# Side chains at the interface of a minibinder and a carboxypeptidase-like protein

The starting design is a helical minibinder of 93 residues that lies against strands and loops of its target, a carboxypeptidase-like protein from Flavobacterium (possibly just one domain of it). Every structure and change in binding described here is a prediction, not a measurement.

Target sequence: MKYFLVFFFLILLTSCDGVQEASGMIVDLETKKPLDKVAIKIAEDDLIYSDKNGYFELFRVTGFAFSNNDLTVILSKDNYETDTITIKNGDDKLIKMSRVE

Starting binder: MAALRAKYPELRRALREFEARAAQQPENAEENRVLIEITEGIAAEAEENMDRLEEAMERMARQGASGEEQLQAMLAYKRIMTRMNAFIELLQW

Co-folded model of the target and the binder:
């Protein structure tokens, strides 16, 4: 019983106070192919890139307390329209990017 | 763990249905083959890891675990779930 409470508390960490966690996959809207090397900008100076499978994962310890811990990210890649999205803390998202015509 | 085990057959069903549609689209054969290959890799990763994750989570529930062990198990679970969720959606899109 006690170990279920500790385990259950850990599961709740995926939607946590003071922690931002999100993940997703990025694909081309028309071809459905995963897009690697998509720049994912979080805040002014945090930048990561999707991998060869279009996957990205964000795990950040946030500061003080009262703000919404949802993650707003800016996605960019050459020849694709830049997009800004919000991912609910603890969620994952399939992101479909459009080519610039 | 129950969510992971439920998601796996959903992915396999979506893949089977996509393979049937892909057979009717020979003009898109290369694109569809790439999607099938990626999805089969995701399914293989899930199949390979479901028993290990289930065993690890049951052991930690019974015997306790460090915070780091619990975090690493949660991250492994999340990665597999995220990949399956994405491709179930893609294959039905």
């Amino acid at each position: 019983m006690k170990y279920f409470l500790v385990f259950f508390f850990l599961i709740l960490l995926t939607s946590c106070d003071g922690v931002q966690e999100a993940s997703g996959m990025i694909v081309d809207l028309e071809t459905k192919k995963p897009l690697d090397k998509v720049a994912i900008k979080i805040a002014e100076d945090d930048l990561i890139y999707s991998d060869k499978n279009g996957y990205f994962e964000l795990f950040r310890v946030t500061g003080f307390a009262f703000s919404n811990n949802d993650l707003t990210v800016i996605l960019s890649k050459d020849n694709y329209e830049t997009d800004t999205i919000t991912i609910k803390n603890g969620d994952d998202k399939l992101i479909k990017m459009s080519r610039v015509e | 763990m129950a969510a992971l085990r439920a998601k796996y057959p959903e992915l396999r069903r979506a893949l089977r249905e996509f393979e049937a549609r892909a057979a009717q689209q020979p003009e898109n054969a290369e694109e569809n083959r790439v999607l099938i290959e990626i999805t089969e890799g995701i399914a293989a990763e899930a199949e390979e890891n479901m028993d290990r994750l289930e065993e690890a989570m049951e052991r930690m529930a019974r015997q306790g675990a460090s915070g780091e062990e619990q975090l690493q198990a949660m991250l492994a679970y999340k990665r597999i779930m995220t990949r399956m969720n994405a491709f179930i959606e893609l294959l039905q899109w």

The binder's third helix supplies most of the contacts. Its Lys78, Thr82 and Asn85 make polar interactions, while Ala86, Phe87 and Leu90 cover a nonpolar patch formed by the target's Met25, Val27 and Leu94. Trp93 closes the binder chain, and the second helix rests Leu35 and Ile38 on the target loop that carries Lys32 and Pro34.

Each design below makes one substitution in the reference, meaning the best design so far, and is compared with it. The starting design is the first reference.

## Around the start of the third helix

With phenylalanine in place of Leu71, early in the third helix, predicted binding falls. The leucine rests against the target's Phe59. Two aromatic rings can pair well, but a larger, stiffer side chain may not fit where leucine does. The variant has no reliable modelled pose in which to check this, and Leu71 stays.

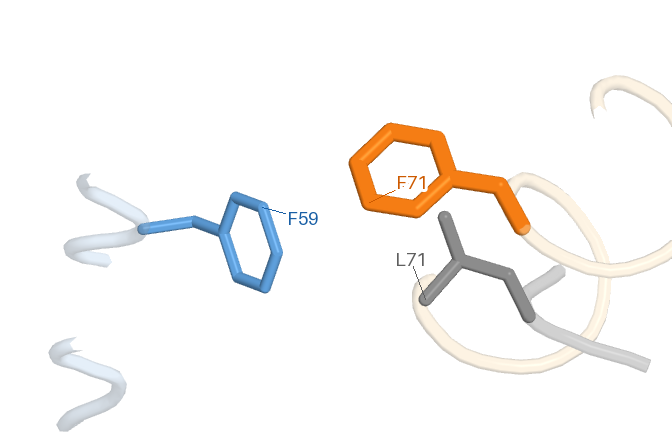
Phenylalanine (orange) in place of the binder's Leu71 (gray), with the target's Phe59 (blue). Here and below, any dashes link polar atoms that lie close in one sampled model; the text follows the consensus of the predictions, so the two can differ.

Computationally, the binder carrying valine in place of Arg62 binds comparably to the reference. Neither residue makes a lasting target contact from this position on the second helix, which probably explains why losing a charge matters so little, even though the binder shifts on the target. Arg62 is retained.

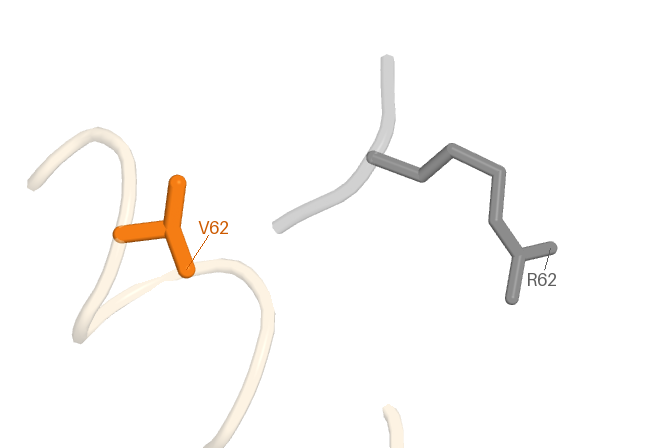
Valine in place of Arg62, with the old binder laid onto the new pose and no target residue near enough to draw.

The predicted grip of the design with alanine in place of Arg79 loosens. This third-helix arginine lies against the target's Tyr55, and alanine's methyl group is probably too short to reach the ring. The variant cannot be placed with confidence, so the explanation is an inference. The reference keeps Arg79.

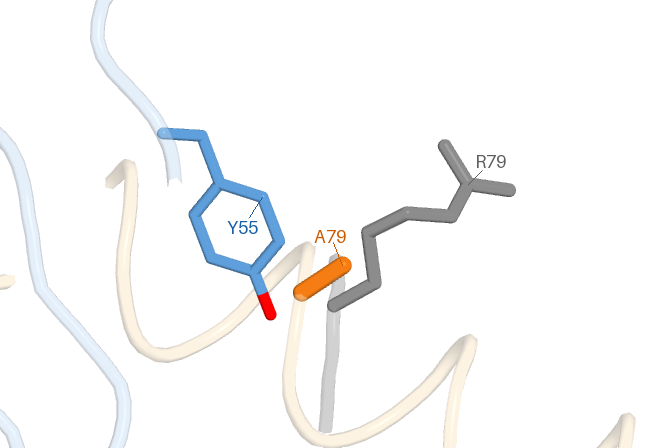
Alanine in place of Arg79, beside the target's Tyr55.

With glycine in place of the neighboring Lys78, the binder is expected to hold the target more loosely than the reference does. The lysine forms a salt bridge with the target's Glu21 and a hydrogen bond to the backbone of its Gly90. The new pose is uncertain, but glycine has no side chain for either job and also tends to destabilize helices. Lys78 stays.

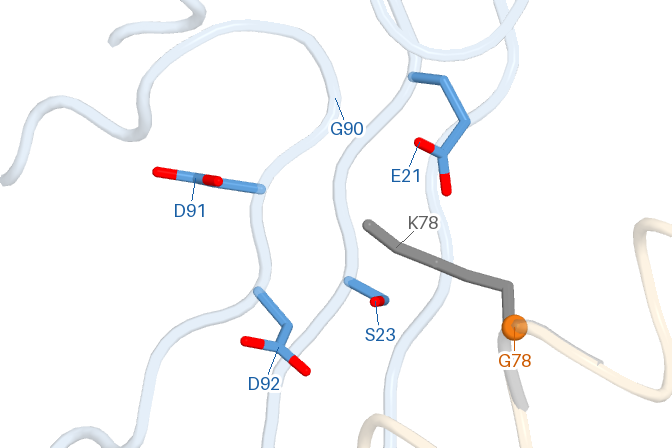
Glycine in place of Lys78, laid onto the earlier pose, with target residues including Glu21 and Gly90.

## Along the third helix to the chain's end

Predicted binding is reduced with glutamine in place of Trp93. In the reference, this terminal residue spreads its rings against the target's Leu29, Lys32 and Lys96. Lysine has a long hydrocarbon stem beneath its charge, so the site plausibly suits a broad aromatic face better than a small amide. No dependable pose emerges for the variant, and Trp93 is kept.

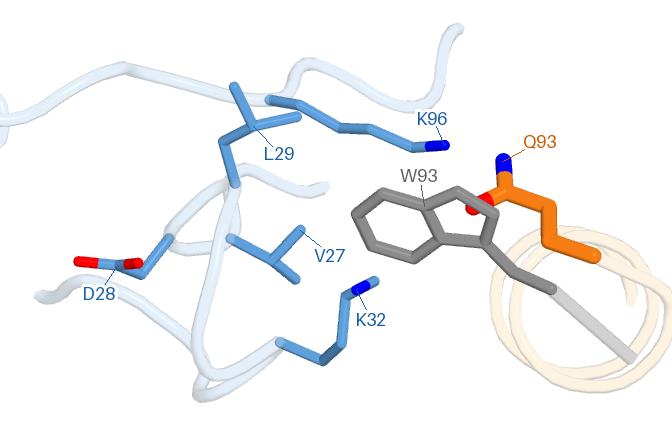
Glutamine in place of Trp93, among target residues including Leu29, Lys32 and Lys96.

With isoleucine in place of Glu89, late in the third helix, computed binding falls. The glutamate touches the target's Leu94, which might seem to invite a hydrophobic residue. However, isoleucine branches close to the backbone and may fit less easily than a flexible, polar side chain. Its contacts remain unresolved, and Glu89 stays.

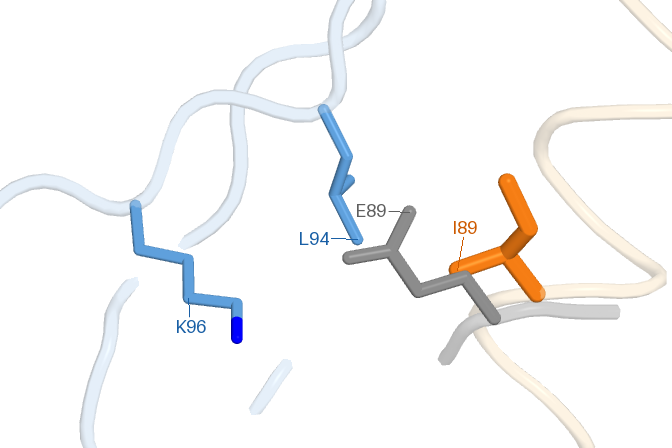
Isoleucine in place of Glu89, with the target's Leu94 and Lys96.

The binder carrying valine in place of Thr82, midway along the third helix, is predicted to bind comparably to the reference. Threonine hydrogen-bonds to the target's Ser23 and Asp92. Valine, similar in shape but lacking the hydroxyl, gives up those bonds while still fitting against the target's Gly24, Tyr55 and Asp92. The pose shifts, and the binder's Asn85 also loses its bond to Asp92. These hydrogen bonds seem to offer little net benefit, perhaps because forming them means giving up bonds to water. With no gain, Thr82 remains.

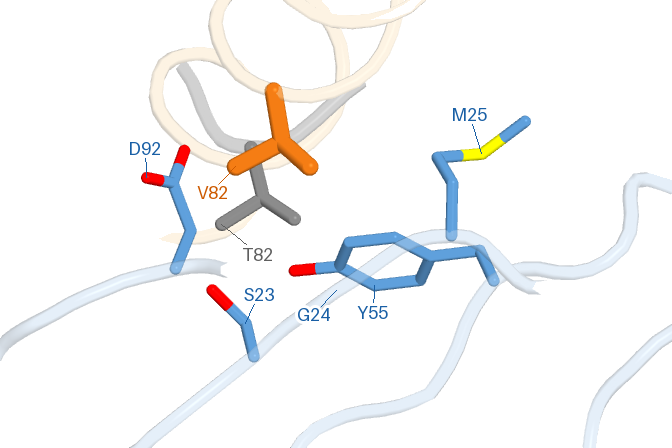
Valine in place of Thr82, with the target's Ser23, Gly24, Met25, Tyr55 and Asp92.

The modelled grip loosens with phenylalanine in place of Leu90. Near the end of the third helix, leucine nestles among the target's Val27, Lys32 and Leu94. A flat ring may be the wrong shape for that space, though the variant's pose is too uncertain to show it. The substitution is dropped.

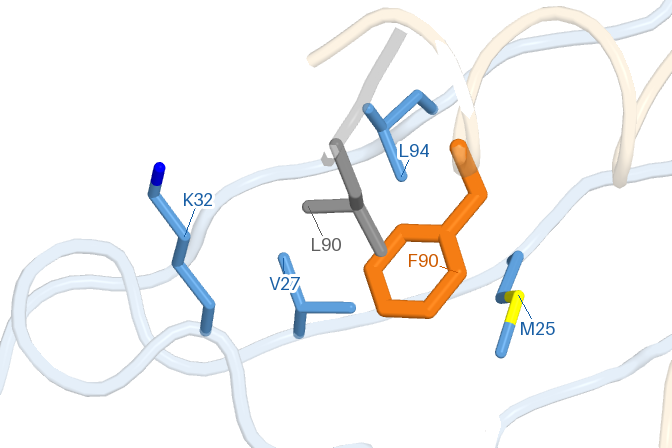
Phenylalanine in place of Leu90, with the target's Met25, Val27, Lys32 and Leu94.

With phenylalanine in place of Glu89, the binder is predicted to hold on far more loosely than the reference does. No trustworthy pose shows what becomes of the contact with the target's Leu94. Since isoleucine and phenylalanine both do worse here, branching alone cannot be the reason. The position may prefer glutamate's charge or flexibility, and Glu89 is again kept.

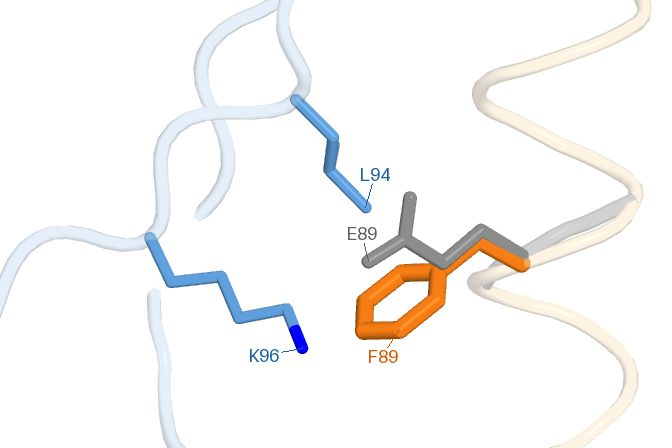
Phenylalanine in place of Glu89, laid onto the earlier pose, with the target's Leu94 and Lys96.

Binding is predicted to be reduced with methionine in place of Leu90. Methionine is hydrophobic and close to leucine in size, but whether it still meets the target's Val27, Lys32 and Leu94 is unclear, as its pose is unsettled. Taken with phenylalanine, it suggests that leucine's compact, branched shape matters as well as its nonpolar character. Leu90 stays.

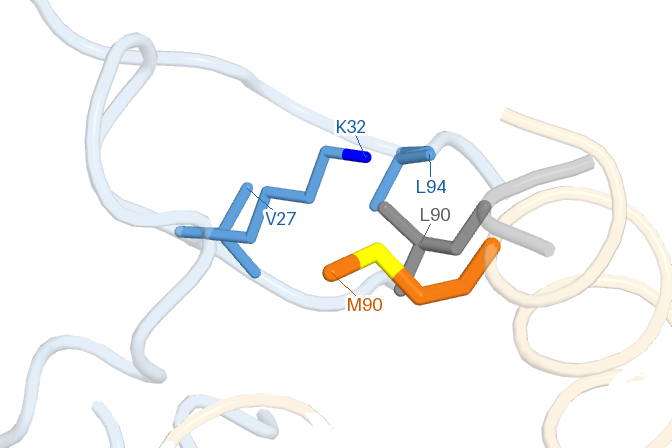
Methionine in place of Leu90, with the target's Val27, Lys32 and Leu94.

With leucine in place of Ala86, on the third helix, predicted binding rises. Alanine reaches only the target's Met25, whereas leucine also meets Gly24, Tyr55, Asp92, Lys93 and Leu94, apparently filling room left empty over the strands. The binder shifts as well: its Arg79 leaves the target's Tyr55 for a salt bridge with Glu57, its Trp93 gains the target's Val27, and its Thr82 lets go of the target's Ser23. This design becomes the reference, and Leu86 is carried forward.

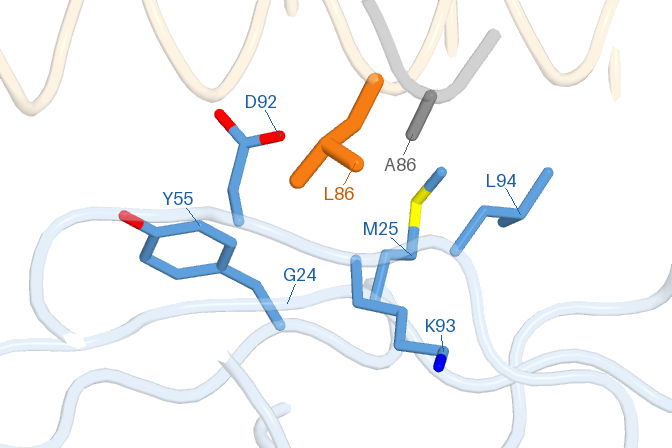
Leucine in place of Ala86, with the target's Gly24, Met25, Tyr55, Asp92, Lys93 and Leu94.

Computationally, glutamine in place of Trp93, now alongside Leu86, compares unfavorably with the new reference. Glutamine hydrogen-bonds to the target's Lys96 but forfeits tryptophan's packing against Val27, Leu29, Lys32 and Lys96. Elsewhere, the binder's Ile42, Arg79 and Leu90 gain contact with the target's Asn53, Tyr55 and Lys32, respectively. These gains apparently cannot repay the lost aromatic surface, so Trp93 stays.

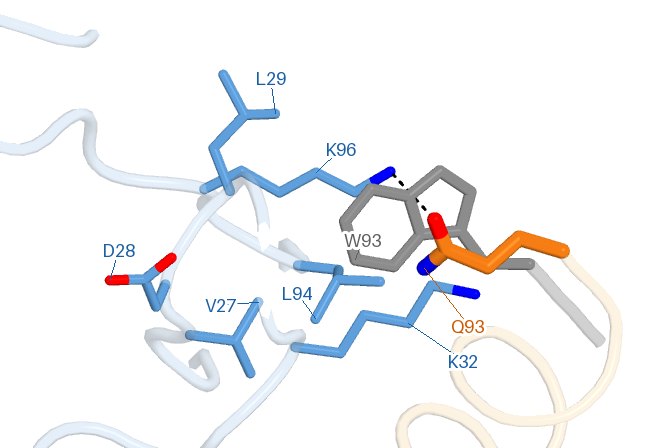
Glutamine in place of Trp93, with target residues including Val27, Leu29, Lys32 and Lys96.

The expected grip of the design with leucine in place of Arg79 loosens. In the current reference, arginine lies along the target's Glu57 and pairs with its charge. Leucine settles against the target's Tyr55 instead, a nonpolar contact that seems worth less than the salt bridge. The reference is unchanged.

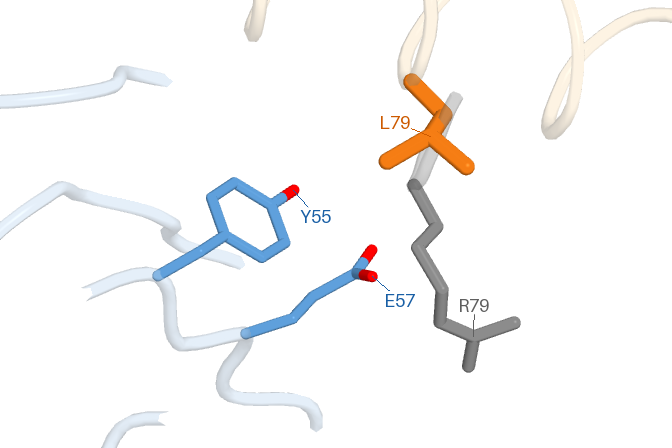
Leucine in place of Arg79, with the target's Tyr55 and Glu57.

With tyrosine in place of Arg79, the modelled binder holds on more loosely than the reference does. Tyrosine likewise trades the target's Glu57 for its Tyr55. Small, aliphatic and aromatic replacements have all done worse, which points to a preference for arginine's combination of reach and positive charge. Arg79 is kept.

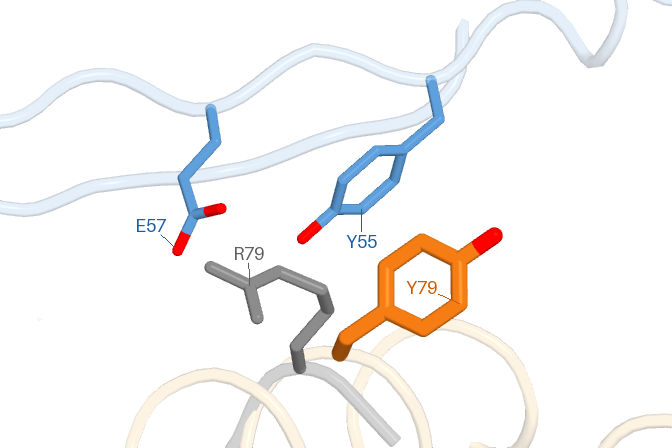
Tyrosine in place of Arg79, with the target's Tyr55 and Glu57.

## The second helix and the surface around the target's Tyr55

Predicted binding is essentially unchanged with isoleucine in place of Val34. Neither side chain keeps up a contact with the target from this spot on the second helix, so the extra carbon presumably has nothing to engage. Val34 remains.

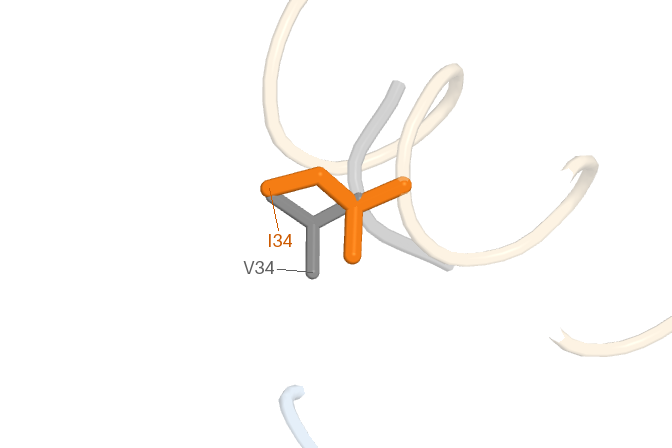
Isoleucine in place of Val34, with no target residue close enough to show.

With leucine in place of Ala46, further along the second helix, predicted binding rises sharply. Alanine has no consistent target contact, and leucine only grazes the target's Tyr55, so direct contact does not explain so large a gain. The added bulk may act by reseating the binder. In the shifted pose, its Leu35 gains the target's Lys32 and Lys33, and its Ile38 also reaches Lys33, while its Glu31, Phe87 and Trp93 part from the target's Thr31, Met25 and Val27, respectively. This design, with Leu46 and Leu86, becomes the reference.

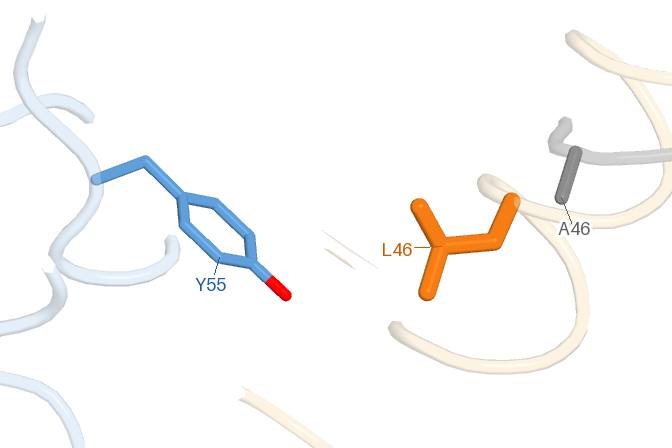
Leucine in place of Ala46, with the target's Tyr55.

Computationally, the binder carrying tryptophan in place of Arg83 binds far less well than the reference. From the third helix, arginine forms salt bridges with the target's Asp51 and Glu57, and meets Tyr55 through packing and a backbone hydrogen bond. Tryptophan lies against the target's Met25, Asn53 and Tyr55 but offers the acids no charge. Although the binder's Phe87 and Leu90 gain packing, its Leu35 and Ile38 lose the target's Lys33, and its Glu45 loses a salt bridge to the target's Lys52. The broken charge pairs probably account for much of the cost, and Arg83 stays.

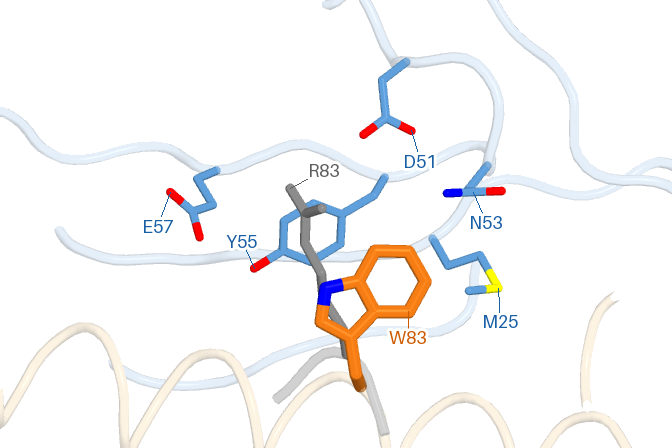
Tryptophan in place of Arg83, with the target's Met25, Asp51, Asn53, Tyr55 and Glu57.

The predicted grip loosens greatly with tyrosine in place of Glu45. Glutamate ties the second helix to a target loop through a salt bridge with Lys52 and a hydrogen bond to Asn53. Tyrosine finds no stable partner on the target, and the binder's Arg83 also loses its bridge to the target's Glu57. Since replacing either Glu45 or Arg83 disturbs the other, they may act as one charged network. Glu45 is retained.

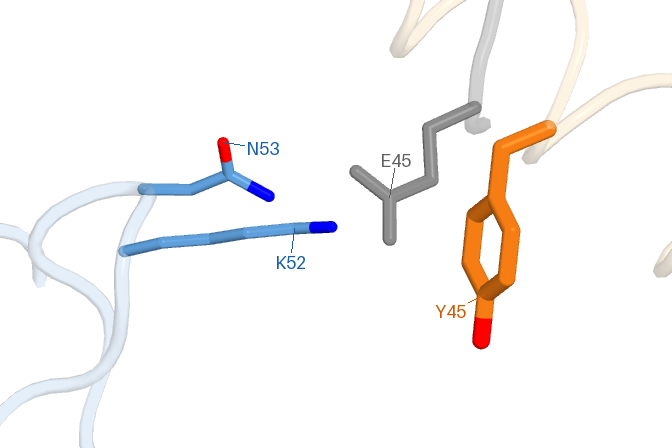
Tyrosine in place of Glu45, with the target's Lys52 and Asn53.

## The whole interface

The best design overall carries leucine in place of both Ala46 and Ala86. It is predicted to bind far better than the starting design, and its interface is modelled with confidence.

Final binder: MAALRAKYPELRRALREFEARAAQQPENAEENRVLIEITEGIAAELEENMDRLEEAMERMARQGASGEEQLQAMLAYKRIMTRMNLFIELLQW

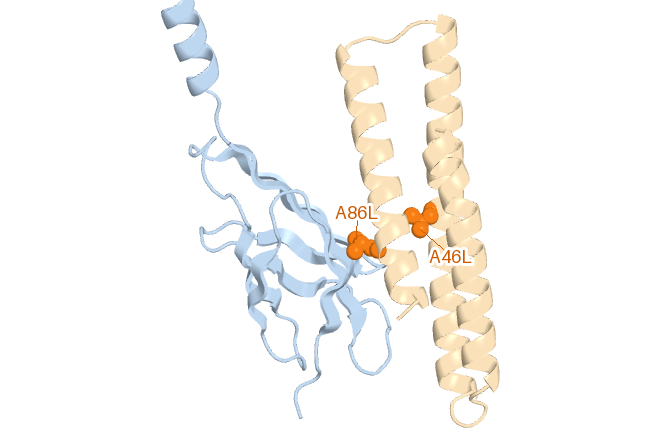
The final complex, with the target in pale blue, the binder in pale orange and the substituted Leu46 and Leu86 as orange spheres.

Against this target, the predictions favor well-fitted nonpolar side chains bordered by complementary charges. Leucines at binder positions 86 and 90 cover the strands around the target's Met25 and Leu94, and a broad aromatic residue at 93 lies among its Leu29, Lys32 and Lys96. On the second helix, Leu35 and Ile38 rest on the loop around the target's Lys33, and leucine is favored at 46, probably for an indirect effect on the pose.

The favored charges are positive at binder positions 78, 79 and 83, facing the target's Glu21, Glu57 and Asp51, and negative at 45, facing its Lys52. Positions 34, 62 and 82 tolerate the substitutions tried without benefiting from them. The predictions argue against trading salt bridges for uncharged bulk, trimming Lys78, Arg79 or Trp93, making Glu89 hydrophobic, or exchanging Leu71 or Leu90 for a differently shaped nonpolar residue.